A lone tryptophan marks the largely helical site on the target, a primosomal protein, where a 67-residue minibinder sits. Every structure here is a model, so every effect on binding is a prediction.

Target: MAARLIDDDPELAHQHALAASRSAGRIAIVRETVAITAYALGDFALAVRELRTYRRISGRDDQIALLVDSERGVGRPDRALEVGRAVDRSTLPTEVRVELAIAMSGARLDLGETERALQELDIPELDPDRAFAWSPGLFAARAAVLEELGRTEEAAAWQRRAEVAEEAIGARDADREVLEIDEVEEIPLPVGDHTDVPADGPAAGPADDPAGDDNGEAGER

Starting binder: MSEEIEEKFYEVLSEIISYSKFSERDRARRRWLFESILRRLAEKLGDEERKELLEIIEEVVEEVKSE

Modelled complex:
Amino acid sequence: MAARLIDDDPELAHQHALAASRSAGRIAIVRETVAITAYALGDFALAVRELRTYRRISGRDDQIALLVDSERGVGRPDRALEVGRAVDRSTLPTEVRVELAIAMSGARLDLGETERALQELDIPELDPDRAFAWSPGLFAARAAVLEELGRTEEAAAWQRRAEVAEEAIGARDADREVLEIDEVEEIPLPVGDHTDVPADGPAAGPADDPAGDDNGEAGER
Amino acid sequence: MSEEIEEKFYEVLSEIISYSKFSERDRARRRWLFESILRRLAEKLGDEERKELLEIIEEVVEEVKSE
Repeated sequence: MAARLIDDDPELAHQHALAASRSAGRIAIVRETVAITAYALGDFALAVRELRTYRRISGRDDQIALLVDSERGVGRPDRALEVGRAVDRSTLPTEVRVELAIAMSGARLDLGETERALQELDIPELDPDRAFAWSPGLFAARAAVLEELGRTEEAAAWQRRAEVAEEAIGARDADREVLEIDEVEEIPLPVGDHTDVPADGPAAGPADDPAGDDNGEAGER
Repeated sequence: MSEEIEEKFYEVLSEIISYSKFSERDRARRRWLFESILRRLAEKLGDEERKELLEIIEEVVEEVKSE
């Protein structure tokens, strides 16, 4: 066992990321995980580096949104937009397209292009009348951009839609029962407490859509 | 994968994101993005892979907390 993995102290946070990268075999999933963790901790430079390597090794764009958002984090929103625009979105799984839209919207906000930030969220997956797994995130992102535009009443309405969608999804996840029925009303302005959400939500957007790409294990085996 | 490993996985990562110094608006968007990405990754993994990744994540968290 090349179990040299001793937490060698001289290099604190760097060592940490490097230790994870040095695992024997250096598989794409390890790099993806280091990048996701670096992103969550705000080390966006490490995230960009690991995501570029992940992309080159794996041939996949399933983390394109994280790369875009990490480029924002290092202060390069123009580069973030270039990176995201270069990917053909029709080839991405549904949830990845939503993630990318949210990240592109953030890059537009960094550039002061607030109306374009709103347009980035105008994607087919934005459906105000249904609550999919991604709906709360999309609705909240839209609300935040509207607030930045000074359209406070509209922002509040979209934030309420996000809350209703999240509650509907949380109830469904806790139970996993198929409730199909009454879409009696959607989320109206000024309020409706809940719009019933059909059970057909494509919660599957994550993970499984082809993007999983079992070829991912094509690394060394 | 056991529920216990999955719960620990999410617990550790929620702790990371909660210590971030993002602005309020960036925090919510990035938290949602992070959780979406993590769920997609976790769904592709078996228990052994999740355990390995949890160790990597915990190592990173500990380094940051001990700075």

That tryptophan, W134, meets binder W32 on helix 2, which also faces the target's D69, R72 and E99. Binder helices 1 and 3 touch a stretch around target T33 to L41. Each trial is compared with the baseline, the best design so far.

## Trial 1: positions 16 and 53

Judged against the baseline, I to Y at position 16 with L to K at position 53 confers weaker predicted binding. On helix 1, I16 rests against target A40 and L41, which tyrosine only grazes. On helix 3, lysine leaves target T33 for I29. Both sites may prefer compact, nonpolar side chains.

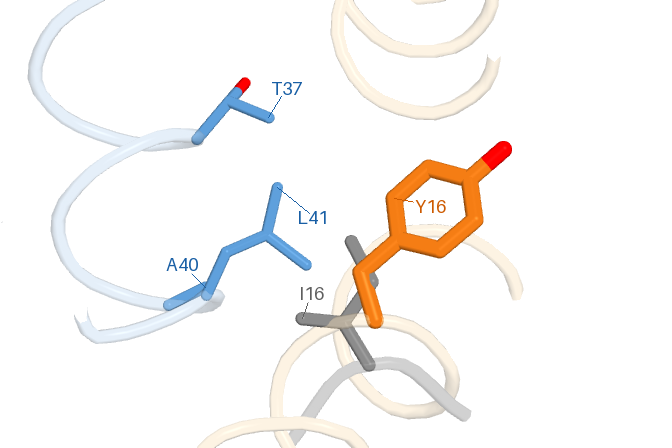
I to Y at position 16 near target T37, A40 and L41, with the old side chain gray, the new one orange and target residues blue. Dashes in these pictures mark polar contacts in a single prediction; the discussion ignores those that don't recur across predictions.

## Trial 2: positions 30 and 40

Binding after R to N at position 30 and R to F at position 40 is predicted to be far weaker. These helix 2 arginines form salt bridges, R30 with target D69 and R40 with target E99. Neutral replacements cannot, a plausible cause, though the variant cannot be placed reliably enough to read its contacts.

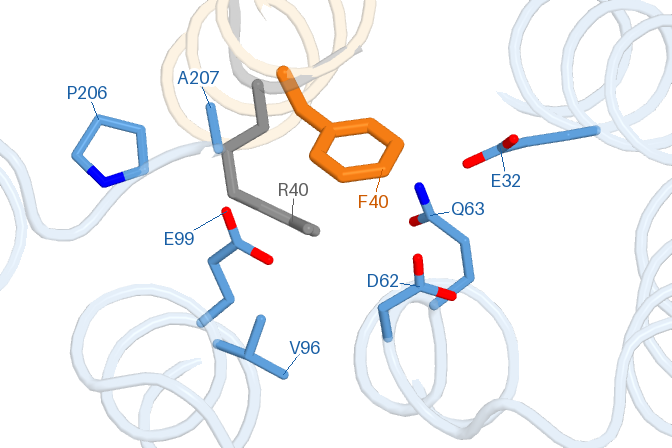
R to F at position 40, laid onto the earlier pose, near target D62, V96 and E99.

## Trial 3: positions 36 and 44

The computed verdict on S to K at position 36 and K to R at position 44, both on helix 2, is improved binding. Lysine gives up serine's hydrogen bond to target E99, while R44 keeps the salt bridge to target D62 and adds E32. As the binder shifts, its R40 gains target E95. Added positive charge may suit this acidic surface. Both swaps enter the baseline.

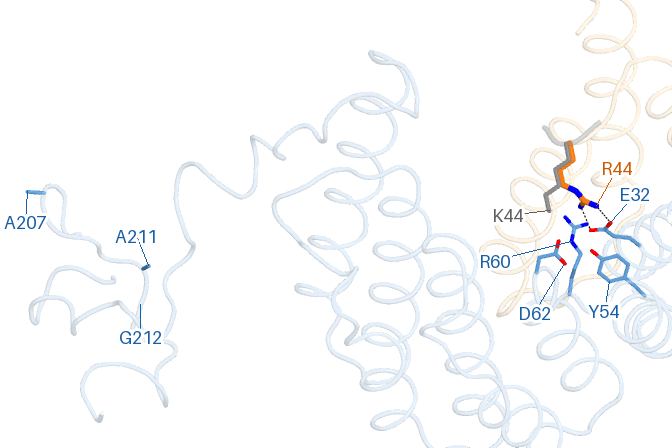
K to R at position 44 near target E32, R60 and D62.

## Trial 4: positions 19 and 33

If Y to W at position 19 and L to I at position 33 are introduced, binding is expected to weaken greatly. Tryptophan on helix 1 sits more firmly against target L41, but isoleucine loses leucine's contact with target E99. Branching near the backbone may fit poorly here, and binder D26 also loses its salt bridge to target R72.

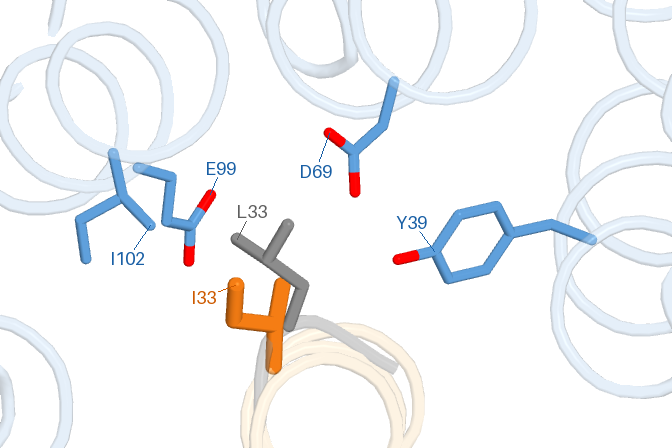
L to I at position 33 near target Y39, D69, E99 and I102.

## Trial 5: positions 34 and 40

Checked in silico, F to Q at position 34 with R to E at position 40 looks like a large downgrade. F34 on helix 2 covers target I36, Y39 and A40, whereas polar glutamine keeps only A40. Glutamate puts negative charge beside target E95 and E99, probably turning attraction into repulsion.

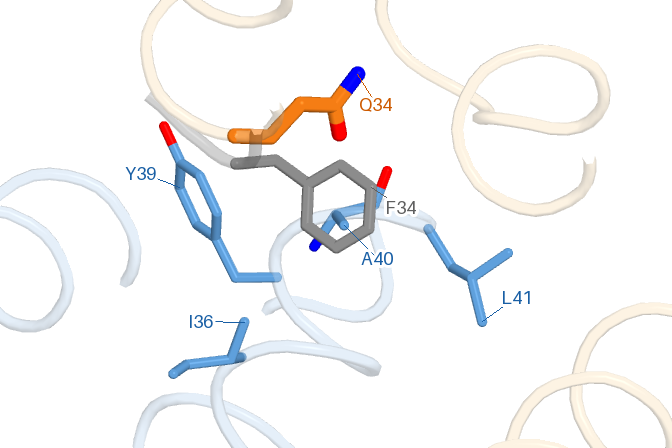
F to Q at position 34 near target I36, Y39 and A40.

## Trial 6: positions 25 and 30

Against the baseline, R to Y at position 25 with R to W at position 30 gives much weaker modelled binding. R25 on helix 2 only brushes the target, so the greater loss is probably R30. Tryptophan retains target Y39 but gives up F44 and the salt bridge and backbone hydrogen bond to D69.

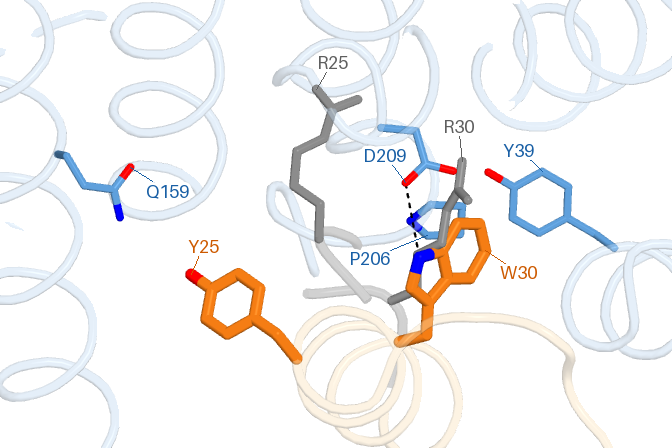
R to W at position 30 and R to Y at position 25, with the old binder laid onto the new pose, and target Y39 among the residues drawn.

## Trial 7: positions 20 and 26

Binding after S to K at position 20 and D to E at position 26 is predicted to be much weaker. Lysine in the loop loses serine's light touch on target A40 and L41. On helix 2, glutamate keeps aspartate's charge but not its salt bridge to target R72, suggesting that length matters.

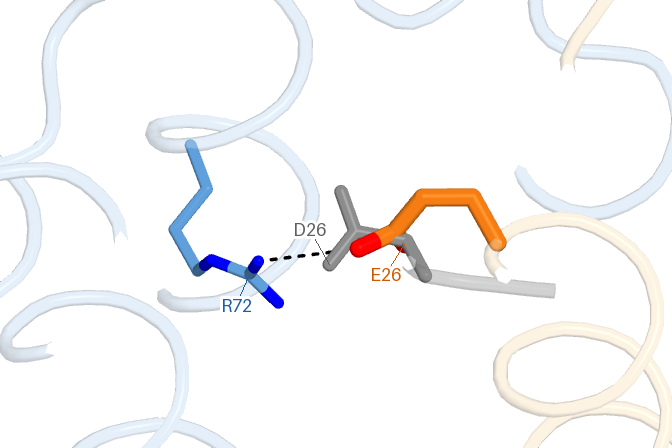
D to E at position 26 with target R72.

## Trial 8: positions 25 and 26

The predicted verdict on R to Q at position 25 and D to E at position 26 is sharply reduced binding. Glutamine makes no lasting contact. Glutamate again misses target R72 and now lies near target D69, where like charges would repel.

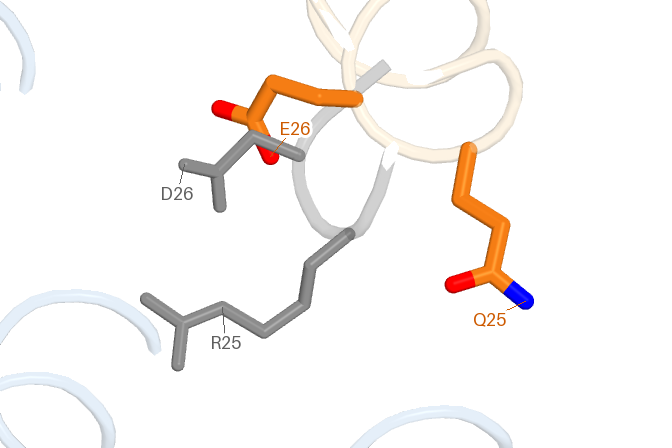
R to Q at position 25 and D to E at position 26, with the old binder laid onto the new pose and no target residue close enough to draw.

## Trial 9: positions 22 and 53

If F to L at position 22 and L to M at position 53 are introduced, predicted binding stays about the same. Leucine in the loop keeps target A40 and F44 but drops Y39, and methionine still touches target T33. Both preserve nonpolar character, which may explain the tolerance. Neither is kept.

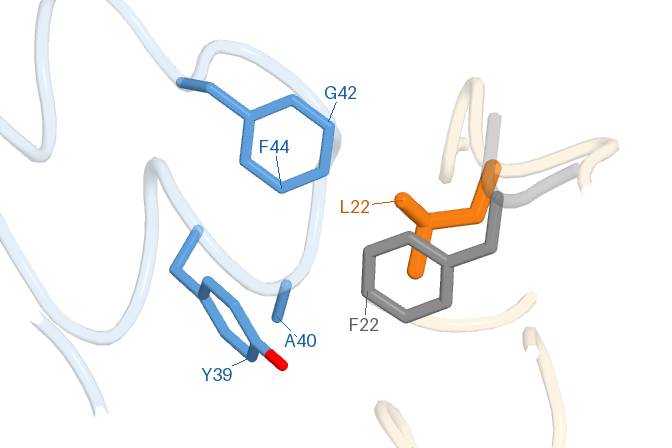
F to L at position 22 near target Y39, A40 and F44.

## Trial 10: positions 26 and 41

In the model, D to N at position 26 with L to Y at position 41 looks like a downgrade. Asparagine reduces the salt bridge with target R72 to a hydrogen bond. Tyrosine on helix 2 adds contact with target I36 and a hydrogen bond to T33, but these apparently cannot offset the missing charge or the packing lost elsewhere.

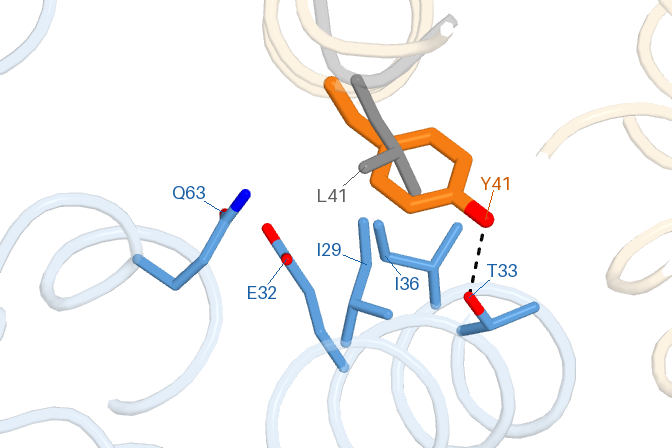
L to Y at position 41 near target E32, T33 and I36.

## Trial 11: positions 22 and 44

Judged against the baseline, F to I at position 22 with R to Q at position 44 confers improved predicted binding. Isoleucine keeps only target A40. Glutamine loses the salt bridges to target E32 and D62 but escapes the like charge of R60. Binder K21 gains a backbone hydrogen bond to target L41, though that also appears in trials 5 and 9, so the contacts do not fully explain the gain. Both swaps join the baseline.

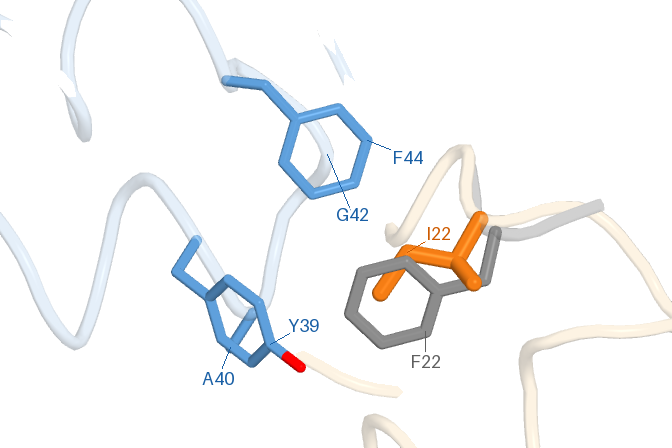
F to I at position 22 near target Y39, A40 and F44.

## Trial 12: positions 26 and 39

Modelled binding after D to K at position 26 and R to N at position 39 is far weaker. Position 39 on helix 2 has no lasting contact either way. Suspicion therefore falls on lysine, whose reversed charge cannot pair with target R72.

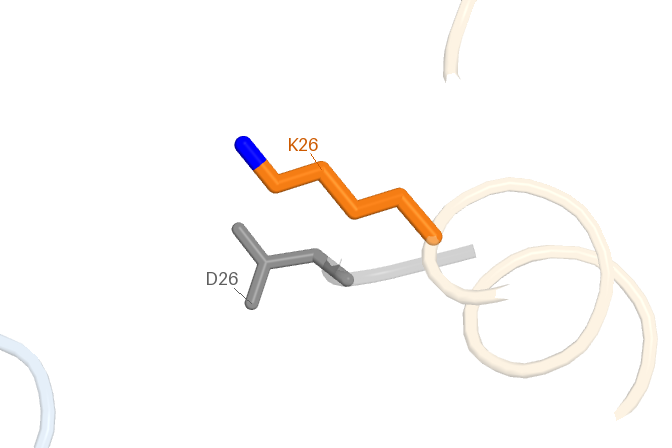
D to K at position 26, with the old binder laid onto the new pose and no target residue close enough to draw.

## Trial 13: positions 26 and 53

The computed verdict on D to E at position 26 and L to F at position 53 is greatly reduced binding. Phenylalanine spreads from target T33 onto I29 and V30, but glutamate once more loses target R72. The wider packing evidently does not rescue the pair.

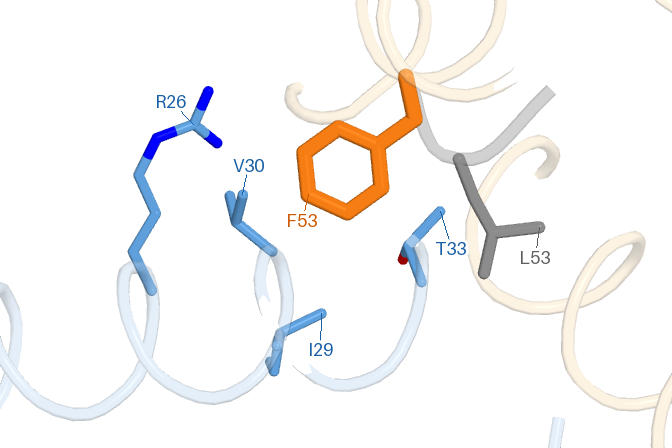
L to F at position 53 near target I29, V30 and T33.

## Trial 14: positions 44 and 53

If Q to R at position 44 and L to F at position 53 are introduced, binding is expected to weaken sharply. Arginine regains target E32 and D62, and phenylalanine touches target T33. However, the binder shifts, and its K21 and I22 release target L41 and A40. The bulky ring may be responsible, though neither swap is tested alone.

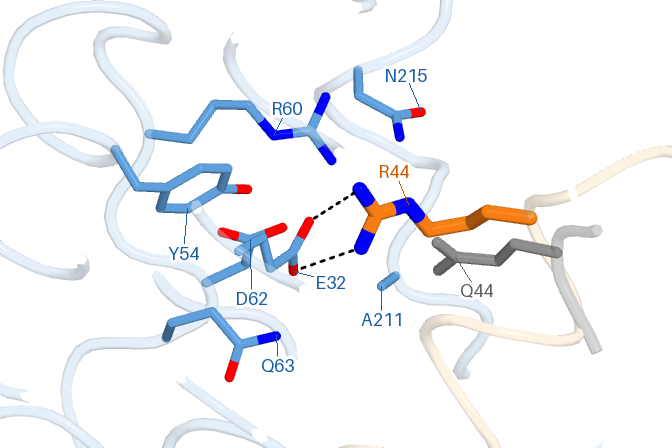
Q to R at position 44 near target E32, R60 and D62.

## Trial 15: positions 29 and 52

Checked computationally, R to S at position 29 with E to I at position 52 looks like a major downgrade. Serine on helix 2 avoids the like charge of target R72 but trades I102 for A140 and A141. Isoleucine on helix 3 loses the salt bridge to target R26. Either could contribute, as could the lost contacts of the binder's loop.

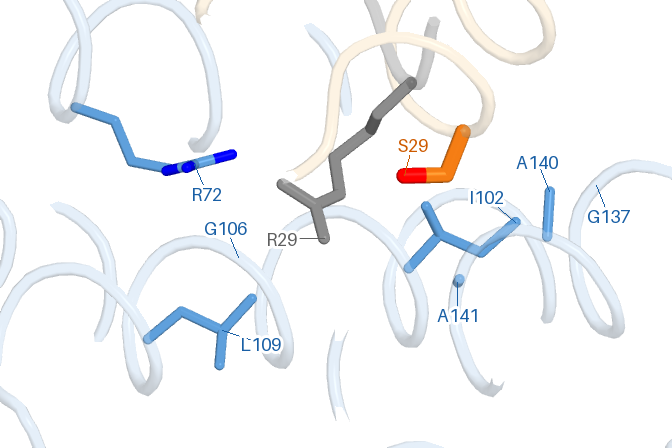
R to S at position 29 near target R72, I102, A140 and A141.

## What the target wants

The best design comes from trial 11 and carries I22, K36 and Q44. Its predicted binding is far better than the starting binder's, and its interface is modelled with confidence.

Final binder: MSEEIEEKFYEVLSEIISYSKISERDRARRRWLFEKILRRLAEQLGDEERKELLEIIEEVVEEVKSE

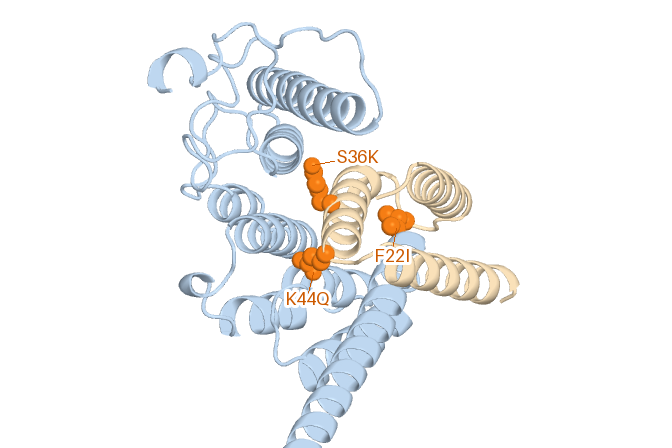
The final complex, with the target pale blue, the binder pale orange and side chains that differ from the start as orange spheres.

Because all swaps come in pairs, lessons about single positions are inferences. The predictions favor matched charges on helix 2: a short, acidic D26 for target R72, R30 for target D69, and R40 for target E95 and E99. On helix 3, E52 pairs with target R26.

They also favor nonpolar packing, with binder I16 and I22 on target A40, F34 across target I36 and Y39, and leucine or perhaps methionine at 53 on target T33. Binder L33 rests on target E99, and W32, never varied, on target W134. Position 44 needs no salt bridge.

The predictions argue against lengthening, neutralizing or reversing the charged side chain at 26, removing the arginines at 30 and 40, and placing lysine or phenylalanine at 53.